Reading an antibody interface on an OmpR/PhoB-type domain

A glutamine on one of the target's helices lay against the starting antibody's heavy chain, with arginines, lysines and hydrophobic patches spread across the surrounding site. The target was an OmpR/PhoB-type domain-containing protein, and the binder an antibody Fv. All structures and outcomes here were predicted by a model, and none was checked at the bench.

Target sequence: MEVTRQDEVLRLGQLEIRTGDGLVLAAGRALTLSVREFQLLCALVRREGGIVARHDLYRTVWGGELRDGDRSIDVYVHKLRVKLDTALPGWHHIHTHVGFGYRFNPEPQSTSHPFHTKETATQQDPGTTPGV

Starting heavy and light sequences: VH: DVQLQESGPSLVKPSQTLSLTCSVTGDSISRGLWSWIRKFPGNRLEYMGYVNFEGITFYNPSLKSRISITRDTSKNQYYLDLNSVTTEDTATYYCANEDGPYWGQGTLVTVSA VL: DIVLTQSPATLSVTPGNSVSLSCRASQSVSDDLHWYQQKSHESPRLLIKYASESMSGIPSRFSGSGSGTDFTLSINSVETEDFGMYFCQQNESILLTFGGGTKLEIK

Predicted complex (target, then binder):
Amino acid sequence: MEVTRQDEVLRLGQLEIRTGDGLVLAAGRALTLSVREFQLLCALVRREGGIVARHDLYRTVWGGELRDGDRSIDVYVHKLRVKLDTALPGWHHIHTHVGFGYRFNPEPQSTSHPFHTKETATQQDPGTTPGV
Amino acid sequence: DVQLQESGPSLVKPSQTLSLTCSVTGDSISRGLWSWIRKFPGNRLEYMGYVNFEGITFYNPSLKSRISITRDTSKNQYYLDLNSVTTEDTATYYCANEDGPYWGQGTLVTVSA
Amino acid sequence: DIVLTQSPATLSVTPGNSVSLSCRASQSVSDDLHWYQQKSHESPRLLIKYASESMSGIPSRFSGSGSGTDFTLSINSVETEDFGMYFCQQNESILLTFGGGTKLEIK
Repeated sequence: MEVTRQDEVLRLGQLEIRTGDGLVLAAGRALTLSVREFQLLCALVRREGGIVARHDLYRTVWGGELRDGDRSIDVYVHKLRVKLDTALPGWHHIHTHVGFGYRFNPEPQSTSHPFHTKETATQQDPGTTPGV
Repeated sequence: DVQLQESGPSLVKPSQTLSLTCSVTGDSISRGLWSWIRKFPGNRLEYMGYVNFEGITFYNPSLKSRISITRDTSKNQYYLDLNSVTTEDTATYYCANEDGPYWGQGTLVTVSA
Repeated sequence: DIVLTQSPATLSVTPGNSVSLSCRASQSVSDDLHWYQQKSHESPRLLIKYASESMSGIPSRFSGSGSGTDFTLSINSVETEDFGMYFCQQNESILLTFGGGTKLEIK
């Protein structure tokens, strides 16, 4: 039982999140987030690197139902992604899984992958459009 | 749609605790962000704080030593306690939710001897 | 705290004329600036979100503009139902703040 998450400090890579203070530190430097961006970050971090469906994330943070054609959550996720990645260059924090949702996991921007093997890699089409 | 309704006393004596209830219908307070905002005579609005979907609170630093926001998800209610009130705490108090946004109708609380 | 300064404090207008209400932020709030209307004995009503995005059901005579520190709410051809208080509010920080308001009144 979590008696008080109020004083909880979450540390993920170089990010420190002080949930009760509404404060995020990136490499020790305060990062200014809007209230929605902060709540999105908290919701994503709680999933411990799991994919969160867009409708679940919306219901958690806003409390309502995501309406058809409403892209507002995607706009906020983009704003949050940019702020995190700009504050910590060389890291990518929020990952889009098309058709499934969003995932939070600070990962170094790749130059190579130490576990890249035939068993786990089934493509390598150099013509694929690069993601953000 | 979400509806919010404030309730509590309209008169509180100085040095006492001001306690208000926000009753919510149309969605669960275990999701979203649930806030208290007050409007002073003279139309100045002040954000007091919130309780979020995990029950974690954030308070306006100007109130930090005196304010408590709590919730009871089984009743779908959240609460404001403001300790050691003075006449300067006389205001209309609103509960609010960020989706929509939705606001309660507000309740005037007068702090007077 | 991010301070929002609204001007003028009171704006007297004859219905049919147009007005502009100003909100200036003490630091950049990007586009995270929102406009509320509040009539007597009513709860605040969100008119414009993100500086310029009108809420559903808001008359087209209301429009918002600006970014960073300087924002404007414009009302073309003011109608009698428009009189009341107008507040700006920022979401750029966790601590939400409101402007001091502009009272729009009949001349």

Numbering runs sequentially along each chain. Antibody residues are marked heavy or light, and unmarked residues, such as that glutamine, Q39, are the target's. Each trial was built on the best design so far and compared with it.

The first trial was light N91->S in CDR-L3, where the asparagine grazed S34 and V35. Predicted affinity held steady. Serine made equally faint contact, suggesting that the amide had contributed little.

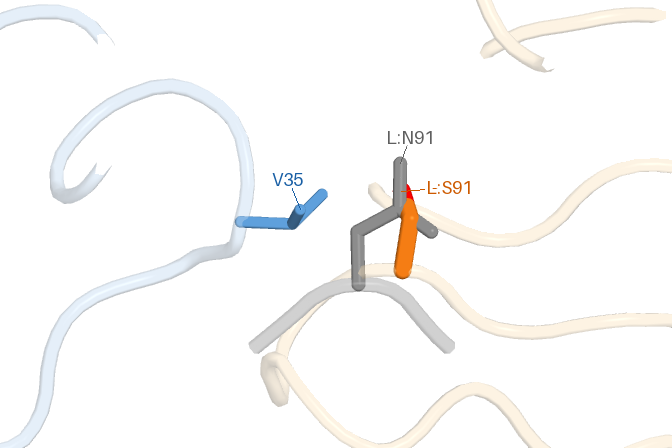
Light N91->S near V35, with the old side chain gray, the new one orange and target residues blue. These views use one predicted model apiece and draw its polar contacts as dashes; the text goes by what most predictions agree on, which may be fewer bonds.

Next came heavy F53->L, heavy G55->S and heavy E98->D. The CDR-H2 phenylalanine had nestled against A43, T60 and V61, the neighboring glycine brushed Q6, and the CDR-H3 glutamate made a backbone hydrogen bond to R36. Predicted affinity fell sharply, and the model could not place the antibody reliably. Losing the ring's hydrophobic packing was a plausible cause, though it was never tested alone.

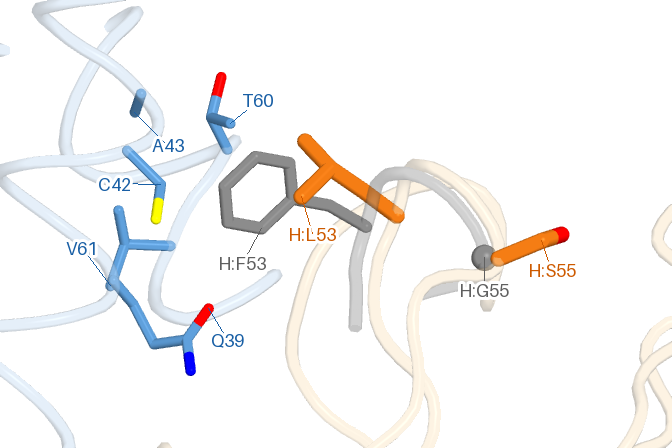
Heavy F53->L and G55->S, overlaid on the earlier pose, near Q39, A43, T60 and V61.

Heavy I56->S removed a CDR-H2 side chain resting on R5, Q6 and T19. It was predicted to be harmless. Serine hardly reached the target, but heavy G55 and T57 gained backbone hydrogen bonds with R5, perhaps compensating for contacts lost to Q6.

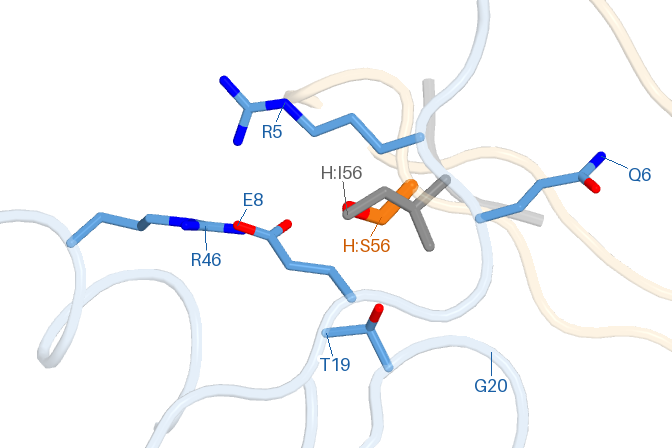
Heavy I56->S among R5, Q6 and T19.

Heavy Y50->M, heavy I56->Q and heavy F58->T changed CDR-H2 together. The tyrosine had hydrogen-bonded to Q39, the isoleucine lay on R5, Q6 and T19, and the phenylalanine on D21. By the model, this variant was far less likely to bind, and its pose was uncertain. Removing both rings and the tyrosine hydroxyl may have stripped away too much support.

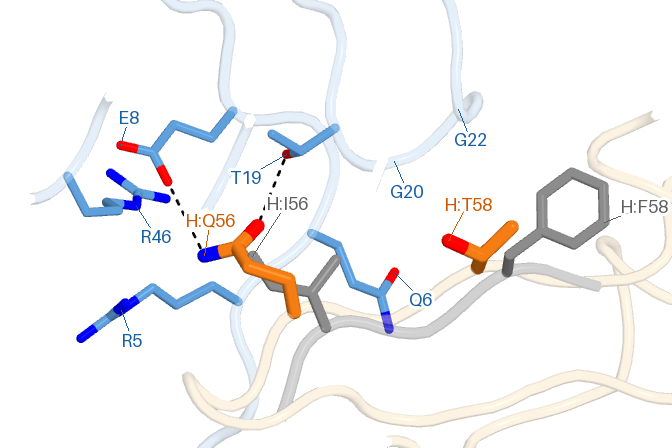
Heavy I56->Q and F58->T near R5, Q6, T19 and G22.

Heavy F58->Y added a hydroxyl to the ring against D21. The modelled interface was about as good as before. Tyrosine kept the same contact, so either aromatic seemed to serve.

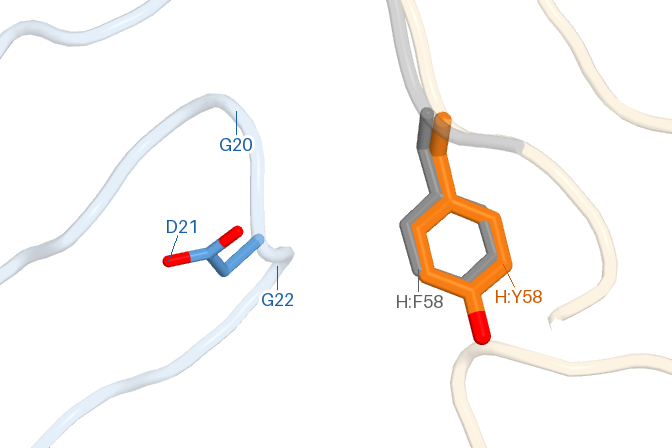
Heavy F58->Y beside D21.

The sixth trial combined heavy G32->D, heavy E54->Y and light D32->Y. The CDR-H1 glycine had bonded to T60 through the backbone, the CDR-H2 glutamate formed salt bridges with R5 and R46, and the CDR-L1 aspartate skimmed S34. The modelled interface deteriorated. Heavy D32 paired with R36, and light Y32 hydrogen-bonded to E37 and K79, but heavy Y54 could not keep the salt bridges. Leaving those arginines without their acid may have outweighed the gains.

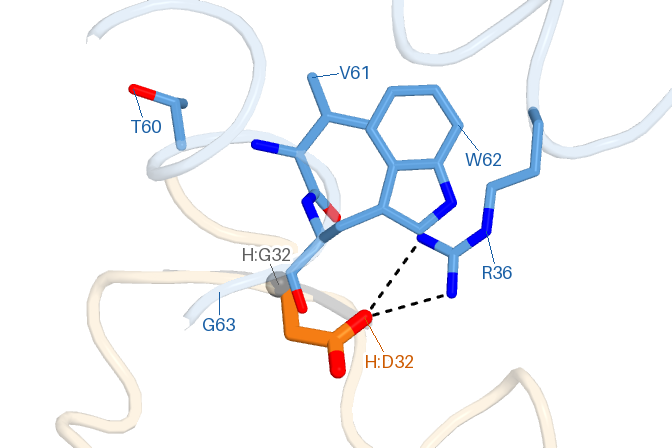
Heavy G32->D near R36, T60 and W62.

Heavy D27->L altered a CDR-H1 residue just within reach of G63 and G64. Predicted affinity rose, and this became the best design so far. Leucine touched the same glycines just as lightly, so the contacts did not explain the gain.

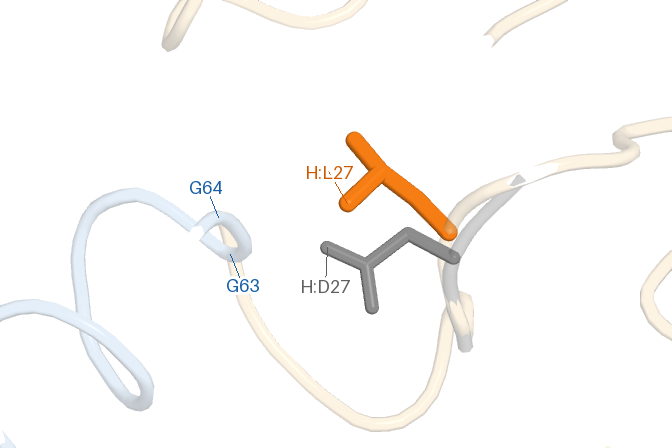
Heavy D27->L beside G63 and G64.

Heavy I56->E put an acid in place of the isoleucine on R5, Q6 and T19. The replacement was predicted to be harmful. Glutamate paired with R46 but sat near the like-charged E8, the pose shifted, and heavy E54 lost its own bridge to R46. Since serine had been tolerated, repulsion and competition for the arginine seemed likelier causes than lost packing.

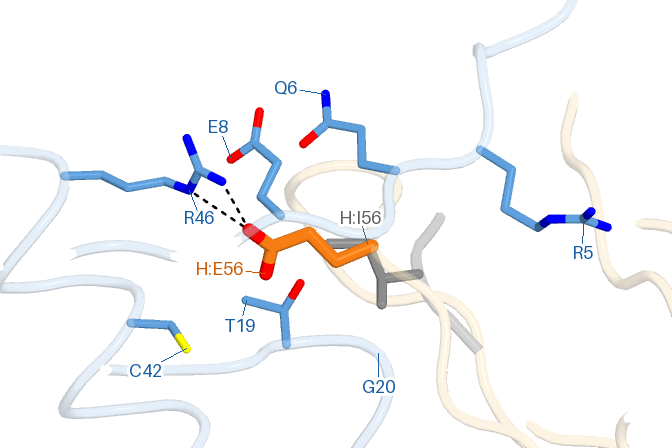
Heavy I56->E near R5, E8, T19 and R46.

The ninth trial made light D32->N, light N91->T and light L96->Q. The aspartate and asparagine had only glancing contacts around S34 and Y76, while the CDR-L3 leucine leaned on V35. The modelled interface improved, and all three were carried forward. Light T91 packed against V35 and bonded to its backbone, and light Q96 kept the leucine's contact. Threonine's methyl group, which serine lacks, may have suited the valine, although credit belonged to the set.

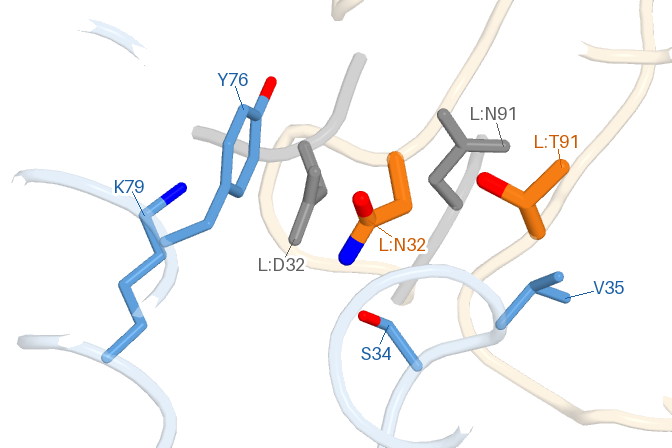
Light N91->T and D32->N near S34, V35, Y76 and K79.

Heavy Y59->S, heavy E98->L and light I94->M followed. The CDR-H2 tyrosine had rested on Q6, the glutamate now only brushed V35 and R36, and the CDR-L3 isoleucine lay against G22 and F38. The model judged this variant more likely to bind, making it the best design so far. Neither new heavy residue held a lasting contact, while light M94 reached V35 as well as G22 and F38. Flexible methionine may have filled that hydrophobic patch better, but its effect was not isolated.

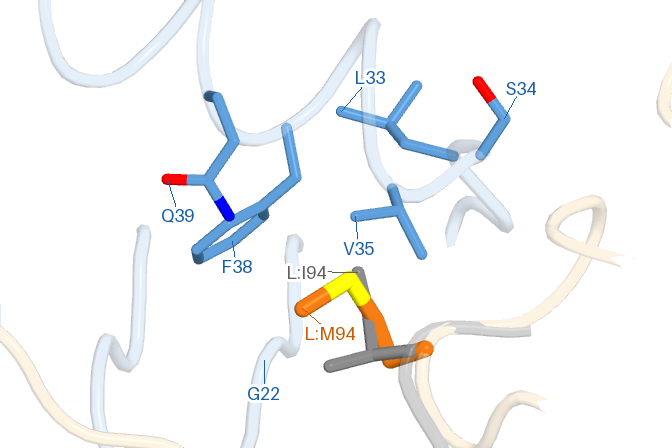
Light I94->M among G22, V35 and F38.

Heavy R31->I replaced a CDR-H1 arginine lying against R59 despite their shared charge. Predicted affinity was essentially unchanged. Isoleucine packed on R59, T60 and G63, which suggested that the repulsion had cost little.

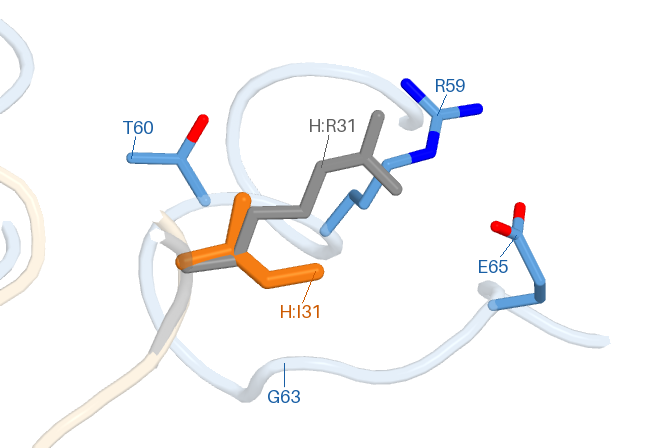
Heavy R31->I near R59, T60 and G63.

Heavy I56->A trimmed the isoleucine, by now against R5, T19 and C42. This made no clear difference to predicted affinity. Alanine scarcely touched R5, again implying that bulk here was dispensable.

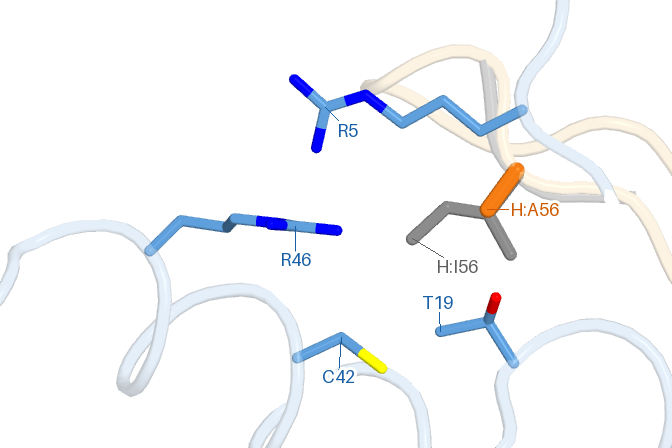
Heavy I56->A near R5, T19 and C42.

Heavy G55->L, heavy T57->H and light D31->W came next. Both CDR-H2 residues had bonded to the backbone of R5, the threonine also touched T4, and the CDR-L1 aspartate formed a salt bridge with K79. The modelled interface deteriorated greatly. Leucine reached E2 and histidine hydrogen-bonded to Q6, but tryptophan found no stable partner. The lost salt bridge, or strain from replacing a flexible glycine, could have been responsible.

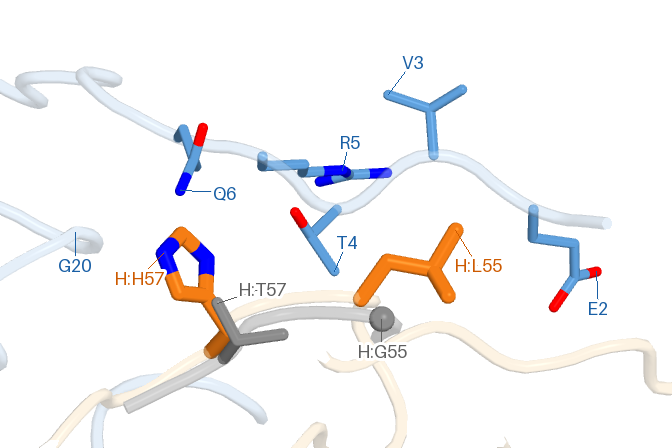
Heavy T57->H and G55->L along E2, T4, R5 and Q6.

Another trial joined heavy Y50->L, heavy I56->V and heavy D99->R. The tyrosine had bonded to Q39, the isoleucine touched R5, T19 and C42, and the CDR-H3 aspartate paired with R36 while resting on W62. Predicted affinity fell. Valine kept most of the packing, but leucine could not hydrogen-bond to Q39, and arginine set a positive charge beside R36. Either of those polar changes could have accounted for the drop.

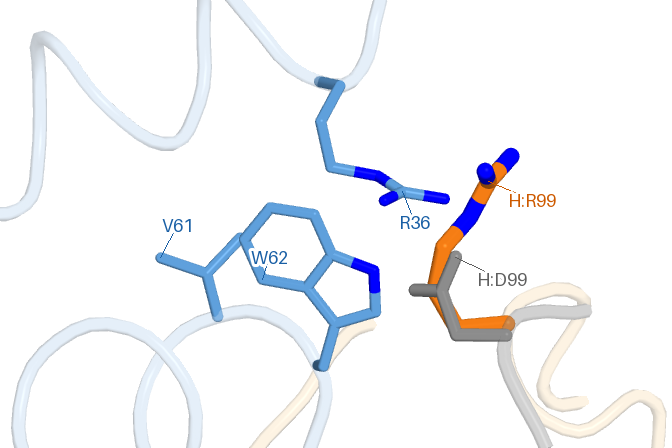
Heavy D99->R beside R36 and W62.

Heavy R31->Y, heavy I56->T and light Y50->T changed the arginine on R59, the isoleucine on R5, T19 and C42, and a CDR-L2 ring on Y76. Together they were predicted to be harmless. Heavy Y31 stayed on R59 and heavy T56 on T19, while light T50 nearly lost Y76, hinting that this aromatic contact was optional.

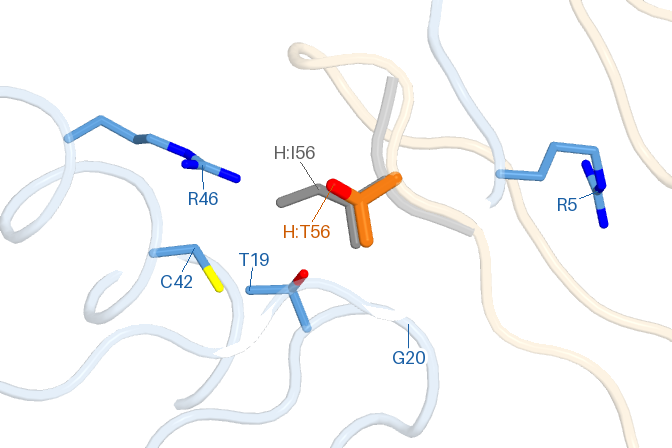
Heavy I56->T near R5, T19 and C42.

Heavy L33->H, heavy G55->W and heavy I56->T replaced a CDR-H1 leucine against Q39, the glycine bonded to R5, and the isoleucine on R5, T19 and C42. The variant was less likely to bind, by the model. Histidine bonded to the backbone of V61, tryptophan lay on E2 and V3, and threonine bonded to E8 and R46. However, the pose moved, breaking the hydrogen bonds from heavy Y50 and N52 to Q39 and from heavy G32 to T60. Threonine had been tolerated before, so the new rings were the likelier cause.

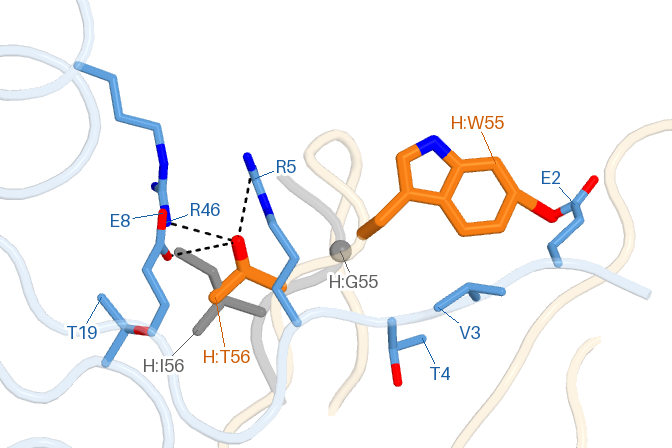
Heavy I56->T and G55->W near E2, V3, E8 and R46.

The best design overall came from the tenth trial. It carried heavy D27->L, Y59->S and E98->L with light D32->N, N91->T, I94->M and L96->Q. The model was confident of its interface and rated it far more likely to bind than the start.

Final heavy and light sequences: VH: DVQLQESGPSLVKPSQTLSLTCSVTGLSISRGLWSWIRKFPGNRLEYMGYVNFEGITFSNPSLKSRISITRDTSKNQYYLDLNSVTTEDTATYYCANLDGPYWGQGTLVTVSA VL: DIVLTQSPATLSVTPGNSVSLSCRASQSVSDNLHWYQQKSHESPRLLIKYASESMSGIPSRFSGSGSGTDFTLSINSVETEDFGMYFCQQTESMLQTFGGGTKLEIK

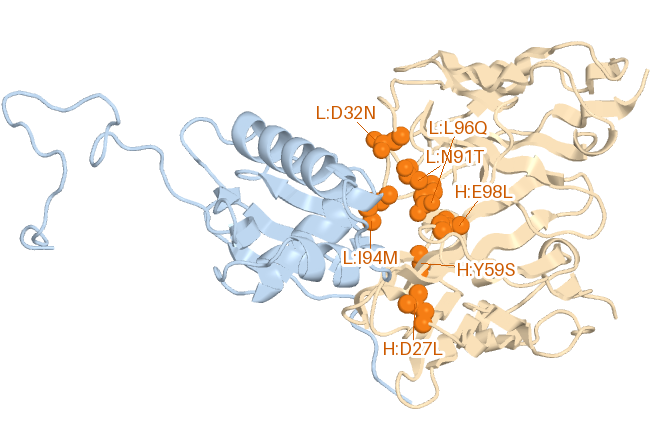
The final complex, with the target pale blue, the antibody pale orange and side chains that differ from the start as orange spheres.

For this target, the predictions favored surrounding Q39 with hydrogen-bonding partners at heavy 50 and 52 and a leucine at heavy 33, with an aromatic at heavy 53 covering A43, T60 and V61. They favored acids at heavy 54 for R5 and R46, heavy 99 for R36 and light 31 for K79. Around V35 and F38, the preferred set was threonine, methionine and glutamine at light 91, 94 and 96. Most of these preferences were inferred from grouped replacements, whereas leucine at heavy 27 helped alone.

Heavy 31 accepted nonpolar side chains, heavy 56 small neutral ones, and heavy 58 either phenylalanine or tyrosine. The predictions argued against an acid at heavy 56 near E8 and, less directly, against a base facing R36, replacing the glycine at heavy 55, or trading established salt bridges and hydrogen bonds for extra bulk.